The starting design is a 121-residue nanobody that sits against a helical face of Mediator of RNA polymerase II transcription subunit 11.

Target sequence: MANERLRVLEDVEKEIASVLQCAGNIVLELSKDKTNASFLDRQLIQFQTSVNRVESELTSQIRYLTQVKRTTVVLVCERQQFQQQSCSA

Starting nanobody: QVQLVESGGGLVQAGGSLRLSCAASGRLSSTAEIGWFRQAPGKEREFVAVVLWGIGYTDYAHSVKGRFTISRDNAKNTVYLQMNSLKPEDTAVYYCAVSQYGNFEGGDAYWGQGTQVTVSS

The two are predicted to dock like this:
Amino acid sequence: MANERLRVLEDVEKEIASVLQCAGNIVLELSKDKTNASFLDRQLIQFQTSVNRVESELTSQIRYLTQVKRTTVVLVCERQQFQQQSCSA
Amino acid sequence: QVQLVESGGGLVQAGGSLRLSCAASGRLSSTAEIGWFRQAPGKEREFVAVVLWGIGYTDYAHSVKGRFTISRDNAKNTVYLQMNSLKPEDTAVYYCAVSQYGNFEGGDAYWGQGTQVTVSS
């Protein structure tokens, strides 16, 4: 089966590209003598949405990895507790 | 590598309605924008309507506001254009287009083959 976490990270990568592309498009449009207000509004909406999605998804991925790391430490500590030693945090 | 297939065009009397469909092959990115454009004979292609795929935000050309409604169906990977109160000046080939970042000019957009809409008096 395809790796679901890899697909999610690829989607985040595309969303990061959107942030940069929208920012570039906005800056370029603002430099023109005649600006298209409708285009700027669409680009700003997409920029803000993409920033929020990147932040949210990266936060979720970081929390997942932190949780997996803690679970591994707990399992190692529980096995050692059966044999000898306590673990430290 | 996204392919677009338009349908729903045809002949209709002034004051009538048509619903155009644009089905996309493959997965559309949440950053994609899908728009409708039209070109009458001897004229430049002009913007009609756009929807932001991931957000649902819509925008319209002034000439069609209040008469046309763009909508999306995420489950079917399809965008619709409901055209009401049609006028002879709406006669054109209607094109669906997708752009990943909202630039439909240049080489960044994928275009459908077009569907003819003819409004007779």

All structures and binding effects here are computed, and only experiments could confirm them. Numbering is sequential along each chain, with no antibody scheme, and residues belong to the binder unless marked as the target's.

In CDR1, E33 forms a salt bridge with target R42, S30 hydrogen-bonds to target E15 and R53, and T31 rests against target E15 and S18. R27 pairs with target D11 but lies near the positive target residues R7 and K14. In CDR2, V50 and Y57 contact target R42, I55 covers target I45, Q46 and T49, and D59 hydrogen-bonds to target S38. In CDR3, Y101 lies against target A17, S18 and Q21, while the backbones of Y101 and G102 hydrogen-bond to target Q43 and R42, respectively. Each variant is made from, and compared with, the best design so far, called the incumbent.

The first variant is Y101→F, and predicted affinity rises. Without its hydroxyl, the ring leaves target A17 and S18 and settles against target Q21 and C22, keeping the backbone bond to target Q43. A nonpolar ring plausibly suits the cysteine better, though CDR1 contacts also shift, with T31 moving to target Q46. This variant becomes the incumbent.

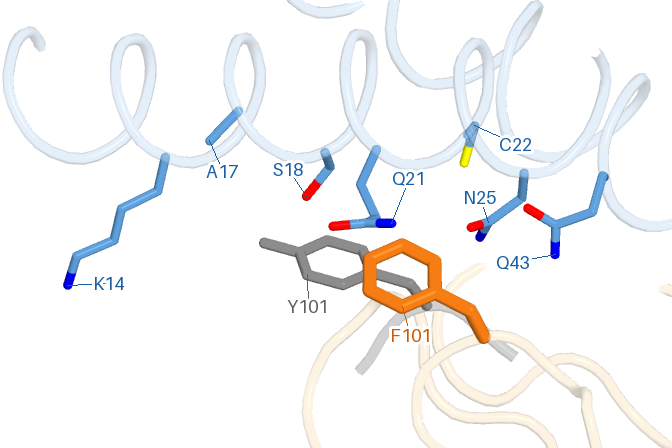
Y101→F, with the old side chain in gray, the new one in orange, and target residues including S18, Q21 and C22 in blue. Only one of the repeated predictions is pictured each time, with dashes for its possible hydrogen bonds; a bond that most other predictions lack is treated as absent in the text.

V50→I in CDR2 gives a poorer predicted binder. Valine only grazes target R42 in the incumbent, whereas the larger isoleucine makes fuller contact. The contacts do not explain the loss, although the extra carbon might crowd the arginine. V50 stays.

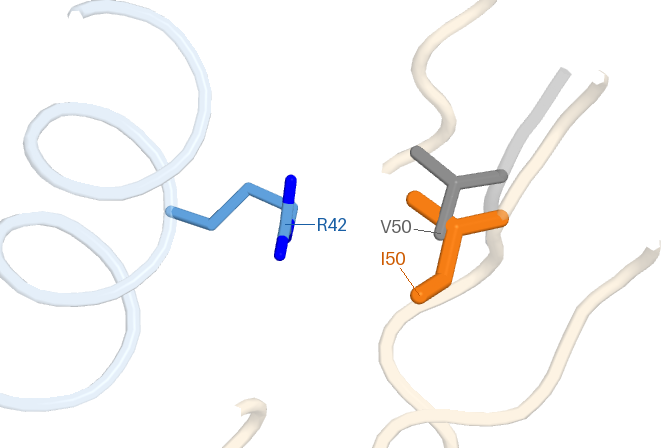
V50→I beside target R42.

With S30→T, F101→Y and G102→Y together, computed binding goes down sharply. The variant cannot be placed reliably on the target, so its contacts are unknown. A bulky ring at 102 could disturb the backbone bond that glycine makes to target R42, but the three effects cannot be separated. None is kept.

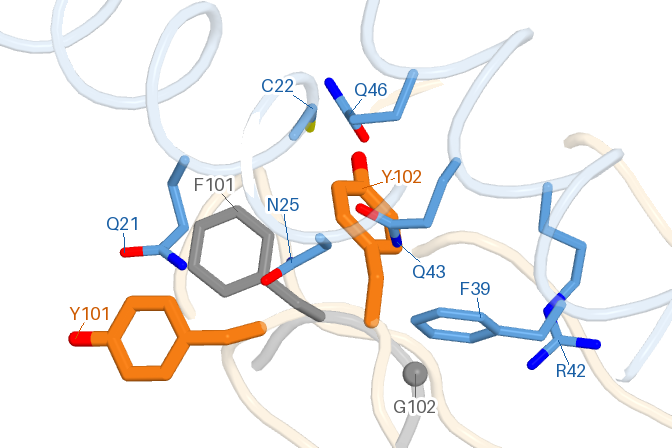
F101→Y and G102→Y, laid onto the incumbent's pose near target Q21, C22, F39 and R42.

F101→N is expected to reduce affinity. Asparagine preserves the backbone bond to target Q43 but gives up the ring's contacts with target Q21 and C22, and a new contact between L52 and target Q46 does not compensate. This suggests that the side chain's broad nonpolar surface matters, and F101 is retained.

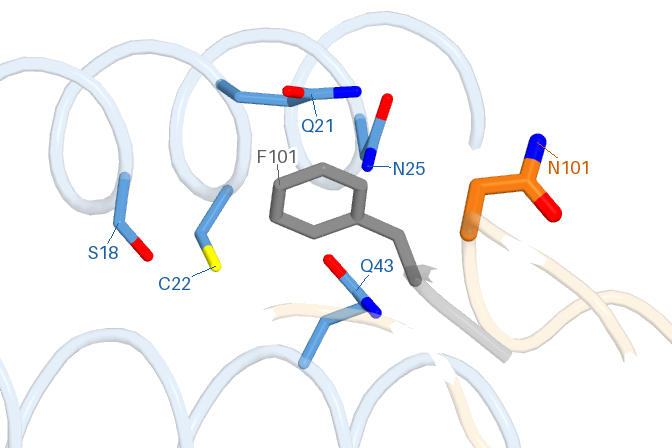
F101→N among target S18, Q21, C22, N25 and Q43.

The next variant combines S30→R, I55→A and D59→Q, and its predicted affinity is higher. S30 had only marginal contacts in the incumbent, whereas R30 lies along target R53 despite their shared charge. A55 surrenders most of isoleucine's contact with target I45, Q46 and T49. Where D59 bonded to target S38 alone, the longer Q59 touches target S38 and R42, hydrogen-bonding to the serine's backbone and to the arginine.

Elsewhere, E33 and the T31 backbone gain hydrogen bonds to target Q46, and L52 meets target I45. The richer polar network may outweigh the lost packing, but no single mutation can take the credit. All three pass into the new incumbent.

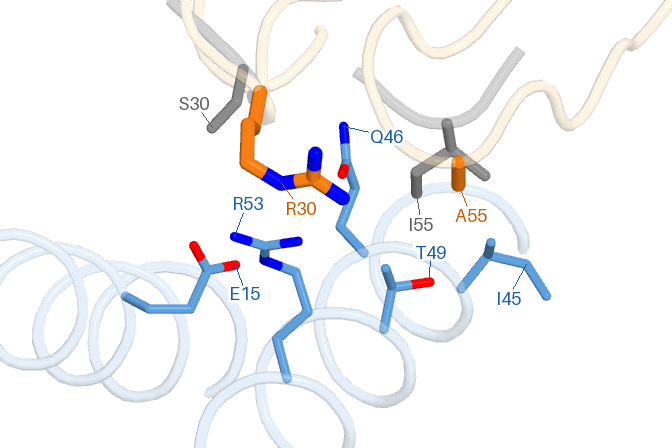
S30→R and I55→A with target E15, I45, Q46, T49 and R53.

Predicted affinity falls steeply for R27→E, E33→D and F101→H, and no dependable binding mode emerges. R27 no longer had a stable partner, but E33 engaged target R42 and Q46, and F101 covered target S18, Q21 and C22. Shortening the acid and making the ring more polar could weaken both patches at once. The incumbent stands.

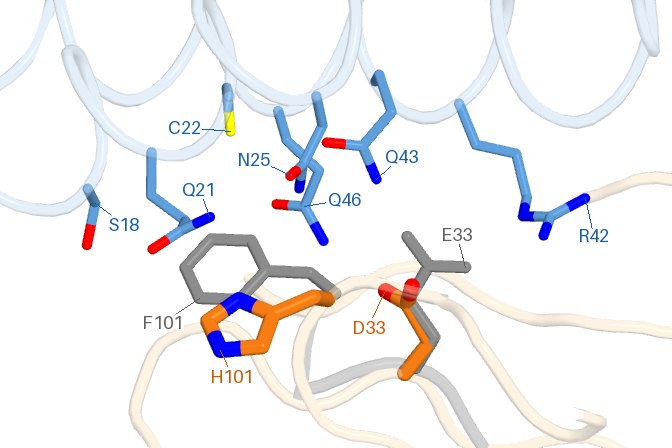
F101→H and E33→D superimposed on the incumbent's pose, with target Q21, C22, R42 and Q46.

A32→V in CDR1 leaves predicted affinity essentially unchanged. Alanine only brushes target Q46, and valine finds no lasting contact. T31 regains target E15 and S18, while E33 loses its bond to target Q46 and F101 loses touch with target C22. These changes may cancel, and A32 is kept.

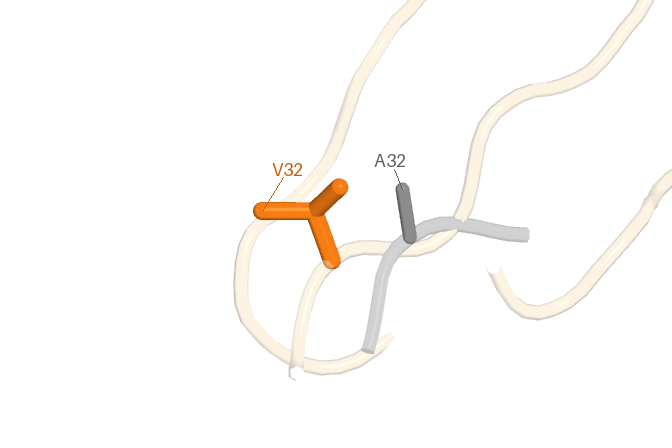
A32→V, with no target residue close enough to be drawn.

G102→E alone makes a much poorer predicted binder, for which no trustworthy complex is found. Glycine bonds to target R42 through its backbone, and it can fit spaces and adopt backbone angles that other residues cannot. Glutamate might seem a natural partner for that arginine, but the result suggests that the loop cannot accommodate its side chain. G102 remains.

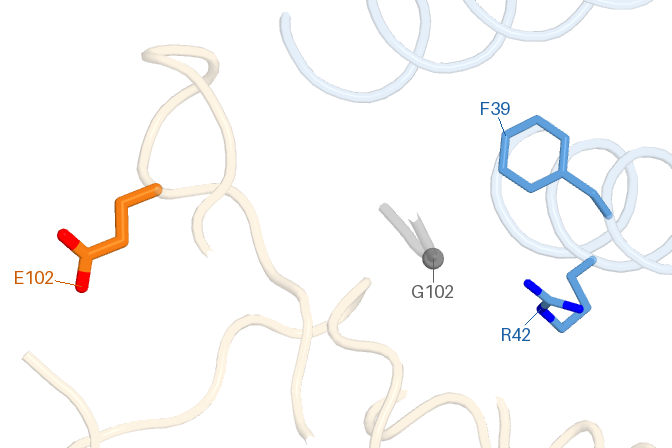
G102→E laid onto the incumbent's pose beside target F39 and R42.

After R27→F, computed binding is about the same. Neither side chain holds a steady contact with the target, which probably explains why trading a charge for an aromatic ring matters so little. The mutation is not carried forward.

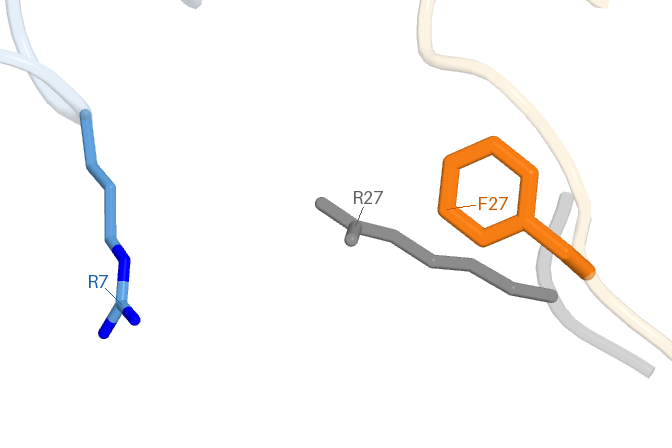
R27→F with target R7.

Pairing Y57→F with G102→R is expected to reduce affinity greatly, and the variant has no well-defined placement. Y57 lay against target R42 and I45, and phenylalanine would preserve its ring. Losing glycine is therefore the likelier cause, given the result for G102→E, though the missing hydroxyl is not tested separately. Both mutations are dropped.

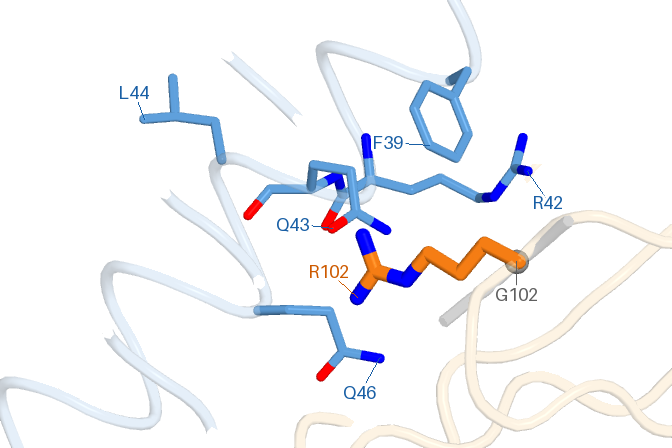
G102→R superimposed on the incumbent's pose among target F39, R42, Q43 and Q46.

R30→Y makes no appreciable difference to predicted affinity. Tyrosine keeps the contact with target R53, adds one with target T49, and removes the pairing of positive charges. These changes look favorable, so the contacts alone do not account for the flat result. The incumbent keeps R30.

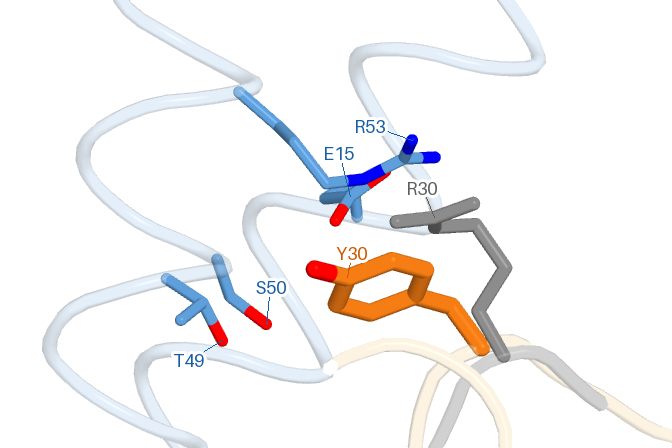
R30→Y near target E15, T49, S50 and R53.

For Y57→E, predicted affinity is far lower. Tyrosine contacts both target R42 and I45, while glutamate keeps only the isoleucine and forms no salt bridge with the arginine. An aromatic ring offers arginine a broad surface to lie against, and an opposite charge apparently cannot replace it here. Y57 stays.

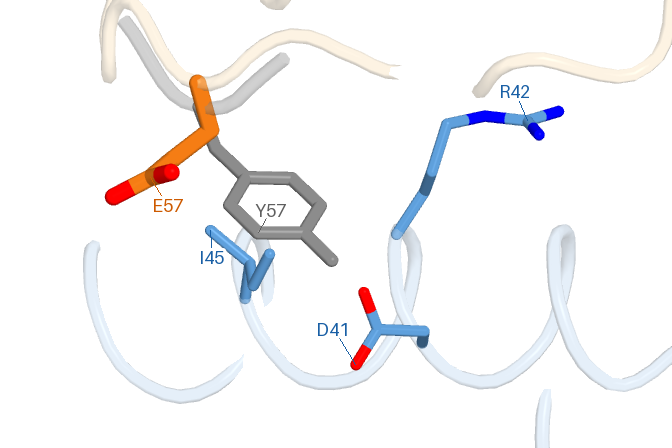
Y57→E with target D41, R42 and I45.

Combining V50→S, Q59→E and F101→Y sends computed binding down a long way, leaving no credible docked arrangement. V50 and Q59 both contacted target R42. Serine offers less nonpolar surface, glutamate lacks glutamine's hydrogen-bond donor, and tyrosine reverses the earlier favorable change at 101. Any of these could contribute, and the variant is discarded.

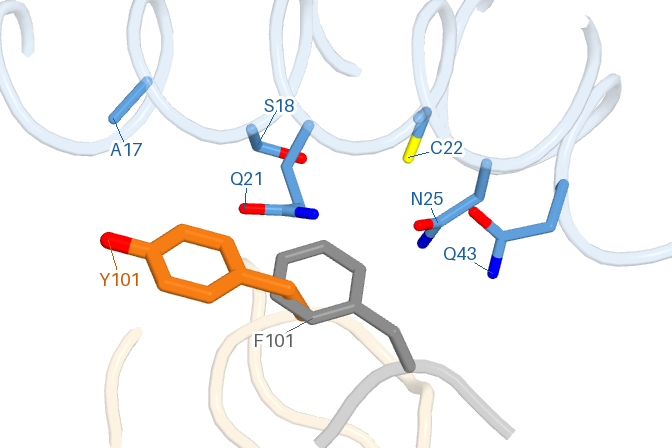
F101→Y with target A17, S18, Q21, C22, N25 and Q43.

The variant carrying A55→G and Q59→D is a far poorer predicted binder, and its position on the target is unresolved. A55 touched target I45 and T49 only lightly, but glycine could loosen CDR2, while aspartate may be too short to span target S38 and R42. The starting design did dock with D59, so the effect may depend on the surrounding residues. Neither mutation is kept.

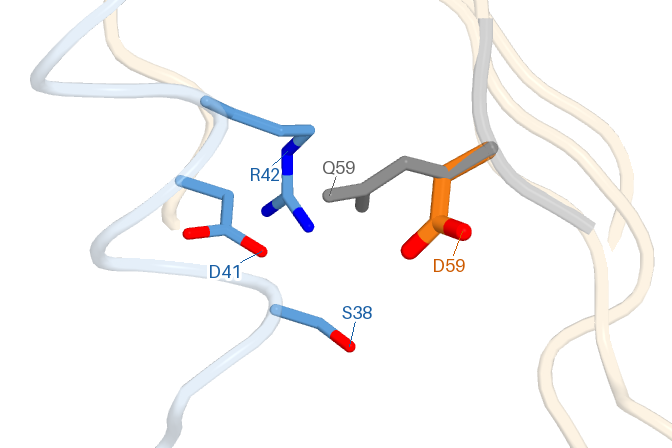
Q59→D laid onto the incumbent's pose near target S38, D41 and R42.

With E33→D, L52→I and F101→Y, predicted affinity falls. D33 retains the salt bridge to target R42 but loses the packing against it and the hydrogen bond to target Q46, as a shorter side chain might. The T31 backbone also loses its bond to target Q46. I52 keeps leucine's contacts with target R42, I45 and Q46, while Y101 loses target C22. The contacts point toward positions 33 and 101 without separating them, and the incumbent is unchanged.

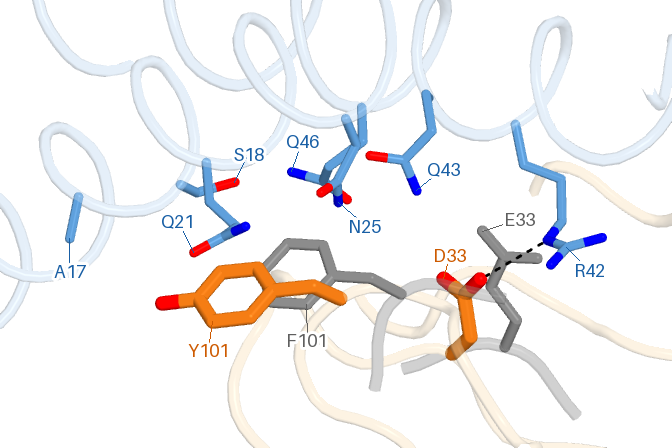
F101→Y and E33→D with target S18, Q21, R42, Q43 and Q46.

Computed binding holds roughly level with R30→Q. Glutamine rests against target R53 as arginine did, without the like charge. Together with the tyrosine result, this suggests that charge at position 30 matters little overall in this design. R30 remains.

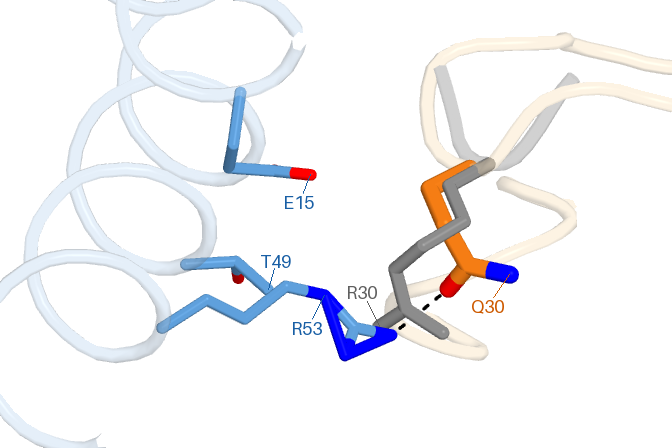
R30→Q beside target E15, T49 and R53.

G54→A in CDR2 together with N103→Y in CDR3 is expected to enhance affinity. G54 had no stable contact in the incumbent, and alanine just reaches target T49. N103 only skimmed target F39, whereas tyrosine lies against target F39 and N25 and hydrogen-bonds to the latter. R30 also gains contact with target E15. A ring with a polar tip suits these aromatic and amide neighbors, making Y103 the more plausible contributor, although neither mutation is tested alone. Both enter the incumbent.

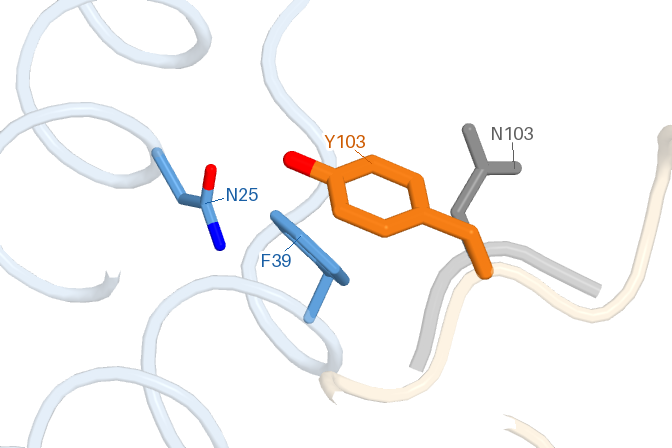
N103→Y with target N25 and F39.

When E33→Y, V50→S and Y103→S are combined, predicted affinity is much lower, and no reliable model of the complex results. The mutations remove the charge that paired with target R42, the nonpolar side chain beside that arginine, and the ring that met target N25 and F39. Their shares of the loss are unknown, and none is adopted.

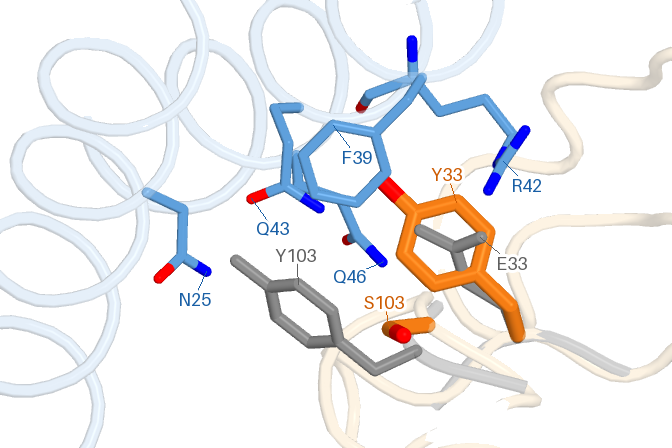
E33→Y and Y103→S superimposed on the incumbent's pose, with target N25, F39, R42 and Q46.

The best design overall therefore carries S30→R, G54→A, I55→A, D59→Q, Y101→F and N103→Y. Its predicted affinity is far higher than that of the starting design, and its interface is modelled with confidence.

Final nanobody: QVQLVESGGGLVQAGGSLRLSCAASGRLSRTAEIGWFRQAPGKEREFVAVVLWAAGYTQYAHSVKGRFTISRDNAKNTVYLQMNSLKPEDTAVYYCAVSQFGYFEGGDAYWGQGTQVTVSS

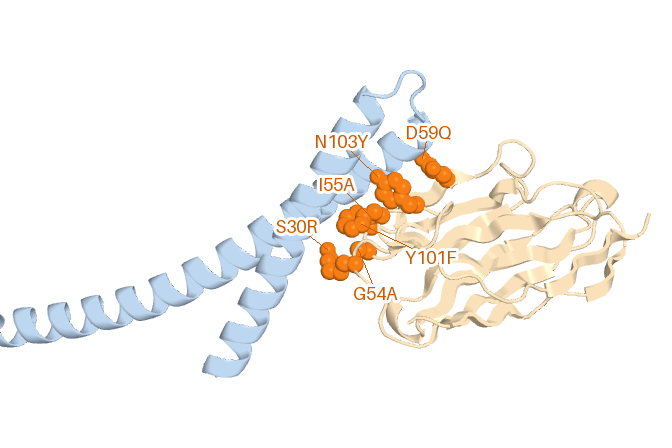
The whole final complex, with the target in pale blue, the binder in pale orange, and side chains that differ from the start as orange spheres.

Against this target, the predictions favor a binder that surrounds target R42 with complementary chemistry. E33 supplies a salt bridge and is long enough to reach target Q46. V50 and L52 supply nonpolar surface, Y57 an aromatic ring, Q59 an amide that also bonds to the target S38 backbone, and G102 a backbone hydrogen bond. Beside this core, the predictions favor aromatic residues in CDR3, with phenylalanine at 101 against target S18, Q21 and C22, and probably tyrosine at 103 against target N25 and F39.

Positions 27, 30 and 32 tolerate the single substitutions tried, although R30 forms a salt bridge with target E15 in the final model. The predictions argue most strongly against replacing G102 or exchanging the ring at 57 for an acid, and they also disfavor isoleucine at 50 and asparagine or tyrosine at 101. Around target R42, they favor preserving a close fit over adding more negative charge.